Tuning a nanobody against a Thermofilum thioredoxin domain

The target is a thioredoxin domain-containing protein from Thermofilum: MRGTERLEEGLSQNGVYVYGAGRWVLSEKIPLDADGFYVVYFSNTMCGACRKFNETWFKLTKELSGATFVVVLCDWFARSCRSETAKRLFEIFDVHVSPTLVFLVRENGKITRMYKHEGTITAEGFLAVFDAFKRALGEK

The starting binder is a nanobody: EVQLVESGGGQVETGGSLRLSCQASGSLSSLYLVAWFRQRPGKEREFVATILSNDGSTTYGSSVKGRFTISRDNAKSTVYLQMNSLKPEDTAVYYCYAALRRSESWGQGTQVTVSS

Modelled complex:
Amino acid sequence: MRGTERLEEGLSQNGVYVYGAGRWVLSEKIPLDADGFYVVYFSNTMCGACRKFNETWFKLTKELSGATFVVVLCDWFARSCRSETAKRLFEIFDVHVSPTLVFLVRENGKITRMYKHEGTITAEGFLAVFDAFKRALGEK
Amino acid sequence: EVQLVESGGGQVETGGSLRLSCQASGSLSSLYLVAWFRQRPGKEREFVATILSNDGSTTYGSSVKGRFTISRDNAKSTVYLQMNSLKPEDTAVYYCYAALRRSESWGQGTQVTVSS
């Protein structure tokens, strides 16, 4: 049952990662300042449920488009985090459950729509929420 | 934590209509969204329609848009899927799904069979 699959090294070290061009890239700053649709995955290295959810997350983020996908990884929430940027995001979004997903839309410099899901979600559930957010963007 | 029970499936001829119901054990306002999925024989589950709890906005899969309508009755804690102009390729088990802040729920499914 242990996950034997390792993704890129960045997903074992605390930090904030953004998906682009087929890979996860460490960001030295909070990558949520541009307008757009974001899906942010808050994870902990010490979280067993997160290890199980990673398979779904990485599969879907490779297949989906129209959002910026972000991973925020600490050892154990903001309390035990070796990345100041990741720690800050855990604090900003008040994350106390892992895995936690935040779907958000930023328009005109403000978050205009947000859904925070605490705990694991199935691929089907992820897609239902994702499609609901994508519709908001496609209207204008 | 929220129970979902589908009903309204059955057999119908091509071009016919059916209305599926999904009754939730609690208030629909406590949910983020309700969706219908279907699983056709030998295929993976696929998205059909979604309704958001807060404003009632809806989304449809491309193969059903214009033929299917999702709606709700908050007093009855029920979400409906009105299926019109049915085709044999709409034959599937239809599942109700709900997302909540800390959980998701699936119904047991209801069979729809469209005969030619």

On the target, the site spans a strand (Y115 to E118), a loop (I121 and T122) and a helical face (E124 to R135). Residues are numbered sequentially along each chain, without an antibody numbering scheme, and every swap is in the binder. All structures and binding changes here are computed, not measured.

Problem: What does Y32N+L100G+E104D do to the starting design?

Solution: Predicted binding is much weaker. In the original, binder Y32 in CDR1 rests against the target's Y115, V129 and F133. In CDR3, L100 forms backbone hydrogen bonds with target Y115 and H117, while E104 hydrogen-bonds to target T122. The variant has no reliable pose, so we can only infer that the smaller side chains leave gaps or fall short.

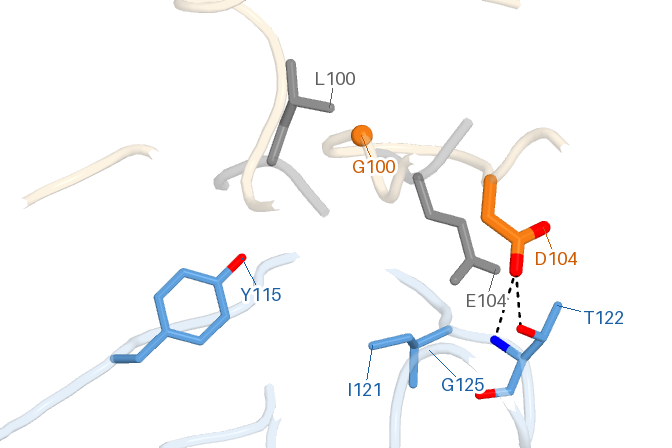
E104D and L100G near target Y115, I121 and T122, with old side chains gray, new ones orange and target residues blue. These views use one predicted model apiece and draw its polar contacts as dashes; the text follows the consensus of the predictions, so the two can differ.

Problem: How does L100S+R101L in CDR3 fare?

Solution: It ranks far lower than the start, and its placement is uncertain. Binder R101 pairs with target E118 through both its backbone and a salt bridge. Leucine cannot make that bridge, and serine gives up hydrophobic bulk at position 100. Either could matter.

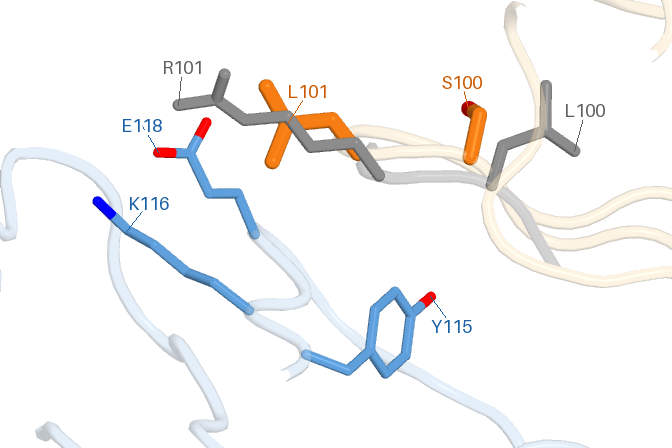
R101L and L100S beside target Y115, K116 and E118.

Problem: What happens with D55Q+Y97K?

Solution: Predicted affinity is much lower, with no dependable pose. Binder D55 in CDR2 only grazes target R113, but Y97 in CDR3 lies against target G125 and A128. Such small residues leave a flat patch that plausibly suits a ring better than a charged lysine.

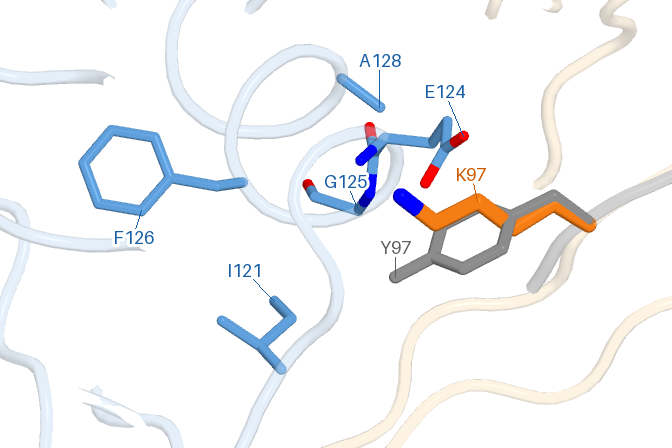
Y97K overlaid on the earlier pose, near target E124, G125 and A128.

Problem: And L100S+E104Q?

Solution: This variant also ranks far below the start and cannot be placed confidently. Binder E104 packs against target I121 and T122 and hydrogen-bonds to the latter's backbone and side chain. Neutral glutamine may hold that loop less well, but L100S could equally be responsible.

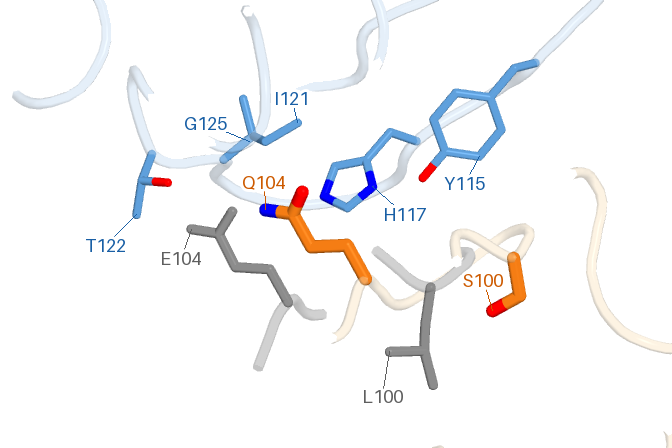
E104Q and L100S near target Y115, H117, I121 and T122.

Problem: What about Y32F+L100M?

Solution: Predicted binding is much stronger, and this becomes the current lead. Binder F32 meets the same target cluster of Y115, V129 and F133, and M100 keeps the backbone bonds to target Y115 and H117. Binder Y97 loses touch with target A128. These contacts do not explain the gain, though both swaps preserve size and hydrophobic bulk, and flexible methionine may fit more comfortably.

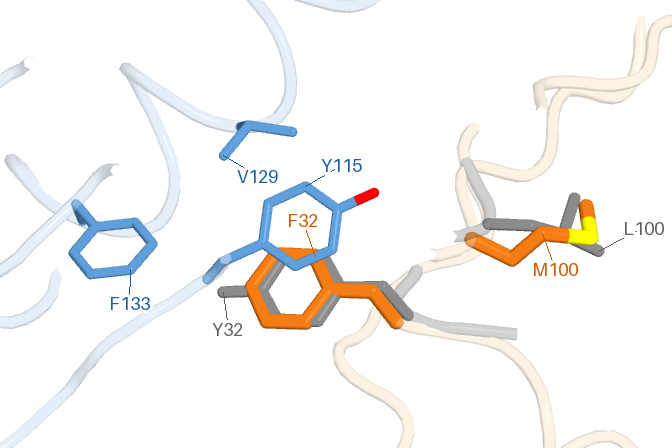
Y32F and L100M with target Y115, V129 and F133.

Problem: How does the current lead respond to R101N+E104L?

Solution: Predicted affinity falls sharply, and no clear pose emerges. Asparagine cannot form the salt bridge to target E118, and leucine's side chain cannot hydrogen-bond to target T122. CDR3 probably loses polar anchors on both the strand and the loop.

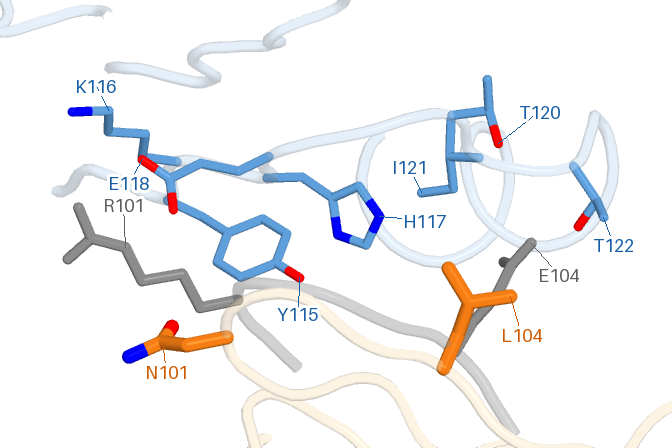
E104L and R101N overlaid on the earlier pose, near target E118, I121 and T122.

Problem: What comes of T50L+D55F+T59S, all in CDR2?

Solution: The variant ranks lower than the current lead. Where binder T50 only brushed target A128, leucine packs against A128 and A132. Binder S59 stays against target R135 and adds a hydrogen bond to D131, while F55 loses the faint contact with target R113. The added contacts bring no net benefit, perhaps because F55 leaves a hydrophobic ring with no partner.

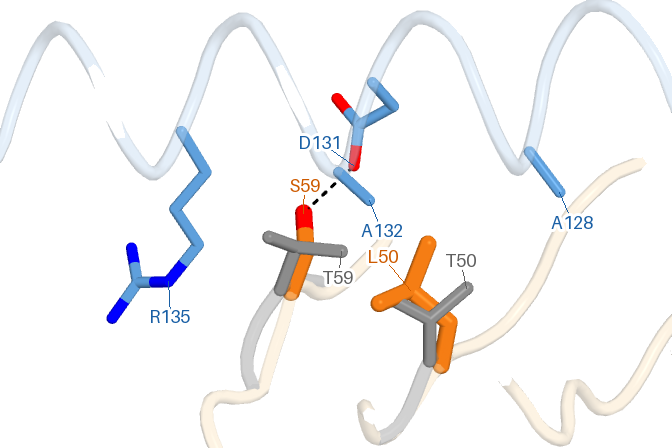
T59S and T50L near target A128, D131, A132 and R135.

Problem: Where does F32I+M100S+R101S land?

Solution: It lands far lower in the ranking, without a trustworthy pose. The swaps remove the ring facing target Y115, V129 and F133, shrink position 100 and drop the charge that pairs with target E118. Any of these losses could contribute.

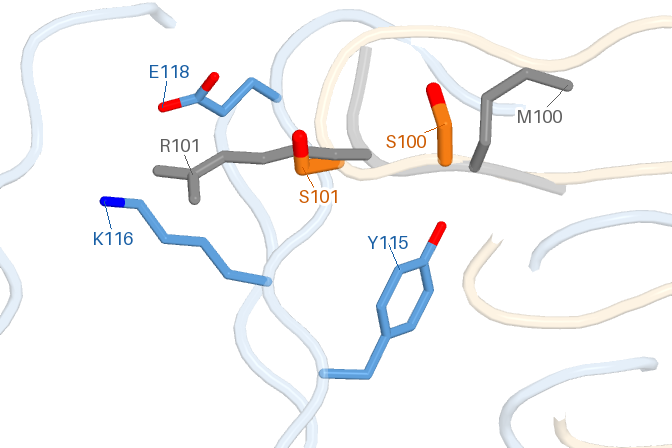
R101S and M100S beside target Y115, K116 and E118.

Problem: What is the effect of T58D+R101L?

Solution: Predicted binding is much weaker, and the binder's position is unresolved. In the current lead, T58 in CDR2 has no lasting target contact, so suspicion falls on R101L. Although arginine sits near the target's like-charged K116, its salt bridge to E118 appears to be worth that cost.

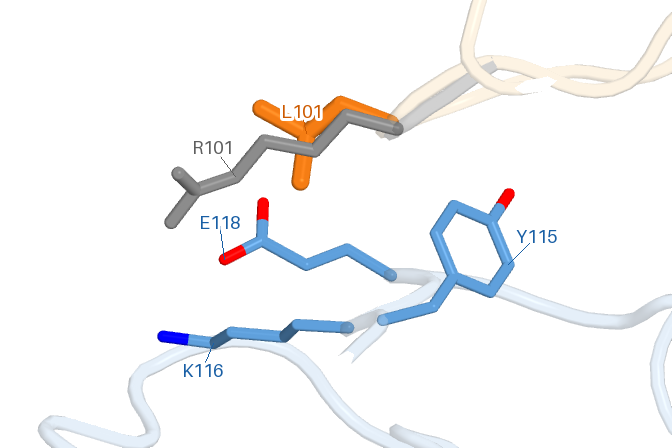
R101L with target Y115, K116 and E118.

Problem: How does L31I+S57A+S103G compare?

Solution: Predicted affinity is higher, and all three swaps carry forward into the current lead. Binder position 31 in CDR1 has no stable target contact before or after, and position 57 in CDR2 loses a glancing one with target R113. In CDR3, S103 only skimmed target H117, whereas G103 forms a backbone-to-backbone hydrogen bond with target E118. Binder R102 stops packing against E118 but keeps its salt bridge. Glycine's flexibility may let the loop settle against the strand, though that swap is not tested alone.

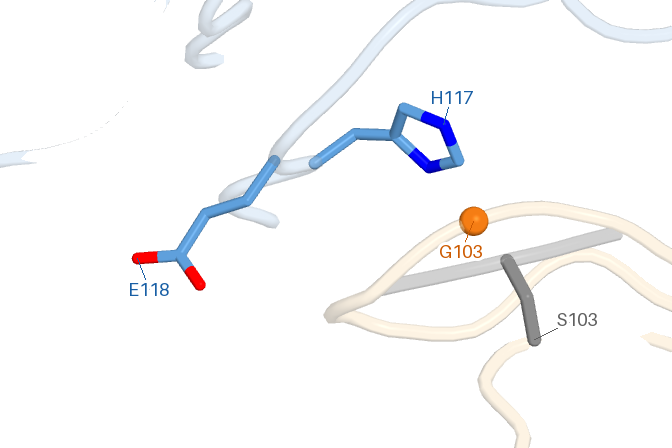
S103G beside target H117 and E118.

Problem: What does A99M+M100T+E104Y do in CDR3?

Solution: It ranks far below the current lead and yields no convincing pose. Binder A99 lightly touches target Y115 and V129, where methionine may not have room. Threonine shortens position 100, and tyrosine replaces the carboxylate holding target T122.

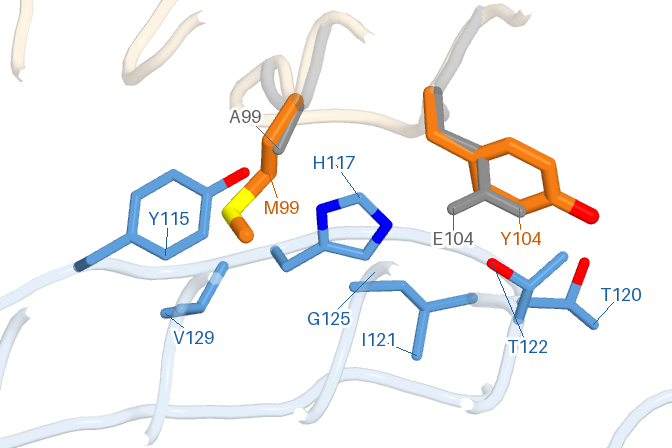
E104Y and A99M overlaid on the earlier pose, near target Y115, T122 and V129.

Problem: What follows from F32Y+T50I+Y97F?

Solution: Predicted binding is far weaker, and the pose shifts. Binder Y32 hydrogen-bonds to the backbone of target M114 but leaves V129. Binder I50 reaches target A132, and F97 spreads across target G125, A128 and V129. Meanwhile, binder L33 loses target A128, framework F37 trades target E124 for A128, and G103 loses its bond to target E118. The new packing seems to cost the binder its original alignment.

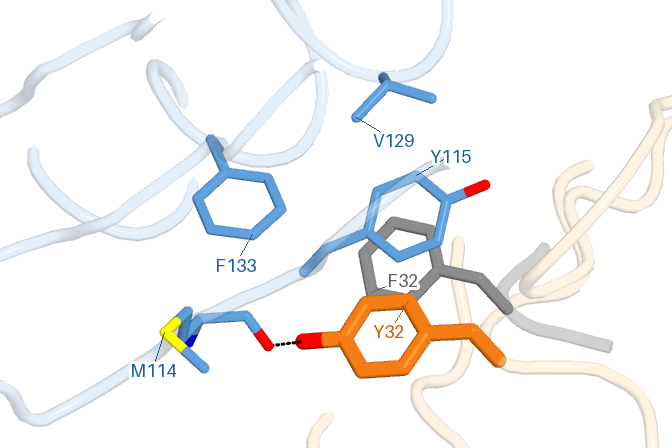
F32Y with target M114, Y115, V129 and F133.

Problem: How about L33Y+T59S?

Solution: Predicted affinity is much lower. Binder L33 in CDR1 covers target A128 and V129, but tyrosine meets only V129, while S59 stays against target R135. Despite some new packing elsewhere, binder F32 loses target V129, F37 loses E124, and G103 loses its bond to E118. The larger ring may be nudging the binder out of place on the helix.

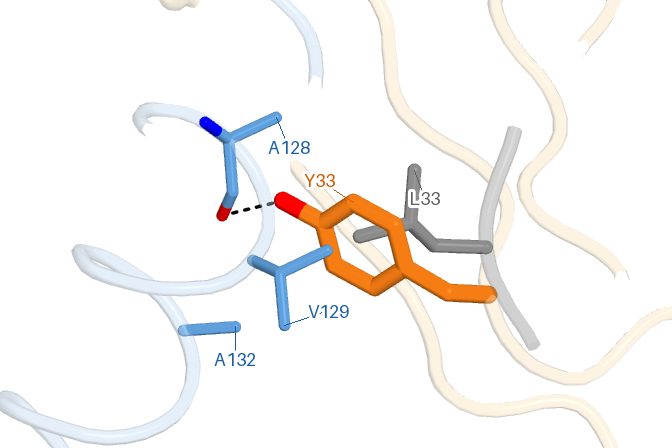
L33Y beside target A128, V129 and A132.

Problem: What does T59Y+A99Y bring?

Solution: The ranking drops steeply, and no pose is reliable. Binder T59 lies against target R135, and A99 sits near target Y115 and V129. Both variants that enlarge position 99 rank far lower, which suggests a tight space, although both carry other swaps.

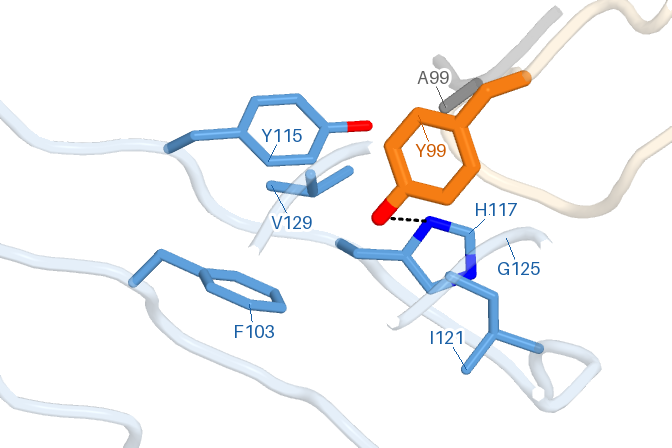
A99Y near target Y115, H117 and V129.

Problem: What happens with F32Y+T59Q?

Solution: Predicted binding is essentially unchanged, so the current lead stays. Binder Y32 keeps the contacts with target Y115, V129 and F133. Binder Q59 still meets target R135 and adds a hydrogen bond to the backbone of target D131, while R101 loses its packing against target E118. Unless the swaps offset each other, either ring works at position 32, hinting that L100M mattered more in the earlier gain.

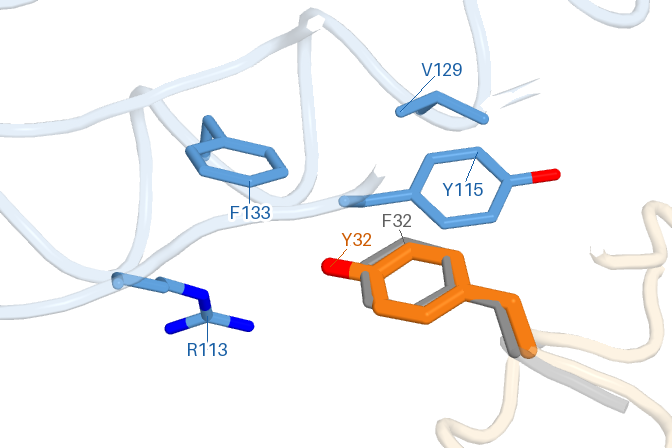
F32Y with target R113, Y115, V129 and F133.

The best design overall carries L31I+Y32F+S57A+L100M+S103G. Its modelled interface is confident, and its predicted binding is much stronger than the starting design's.

Its sequence is: EVQLVESGGGQVETGGSLRLSCQASGSLSSIFLVAWFRQRPGKEREFVATILSNDGATTYGSSVKGRFTISRDNAKSTVYLQMNSLKPEDTAVYYCYAAMRRGESWGQGTQVTVSS

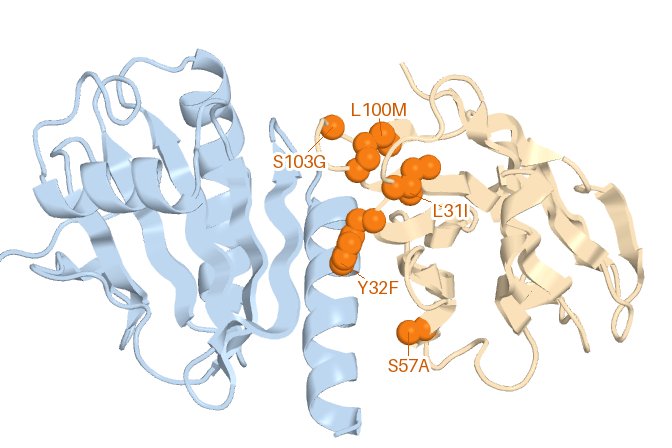
The final complex, with the target pale blue, the binder pale orange and side chains that differ from the start as orange spheres.

So what does this target want? Along its strand and loop, the predictions favor a CDR3 that combines backbone hydrogen bonds with well-placed charges. That means methionine at binder position 100, arginines at 101 and 102 and a flexible glycine at 103 facing target E118, and glutamate at 104 holding target T122.

On the helix, they favor close hydrophobic packing: an aromatic ring at binder position 32 for target V129, F133 and nearby Y115, leucine at 33 for target A128 and V129, and tyrosine at 97 over target G125. Binder L52 covers target A132, and T59 meets target R135, where glutamine also looks tolerable. From the framework, F37 and W106 pack against target E124, and R45 forms a salt bridge with it.

The predictions argue against shrinking binder position 100, removing the charge at 101, replacing E104, putting lysine at 97, or adding bulk at 33, 50 or 99. Because every variant combines swaps, these are patterns rather than verdicts on single residues. They suggest that keeping the binder aligned on both strand and helix matters more than adding contacts.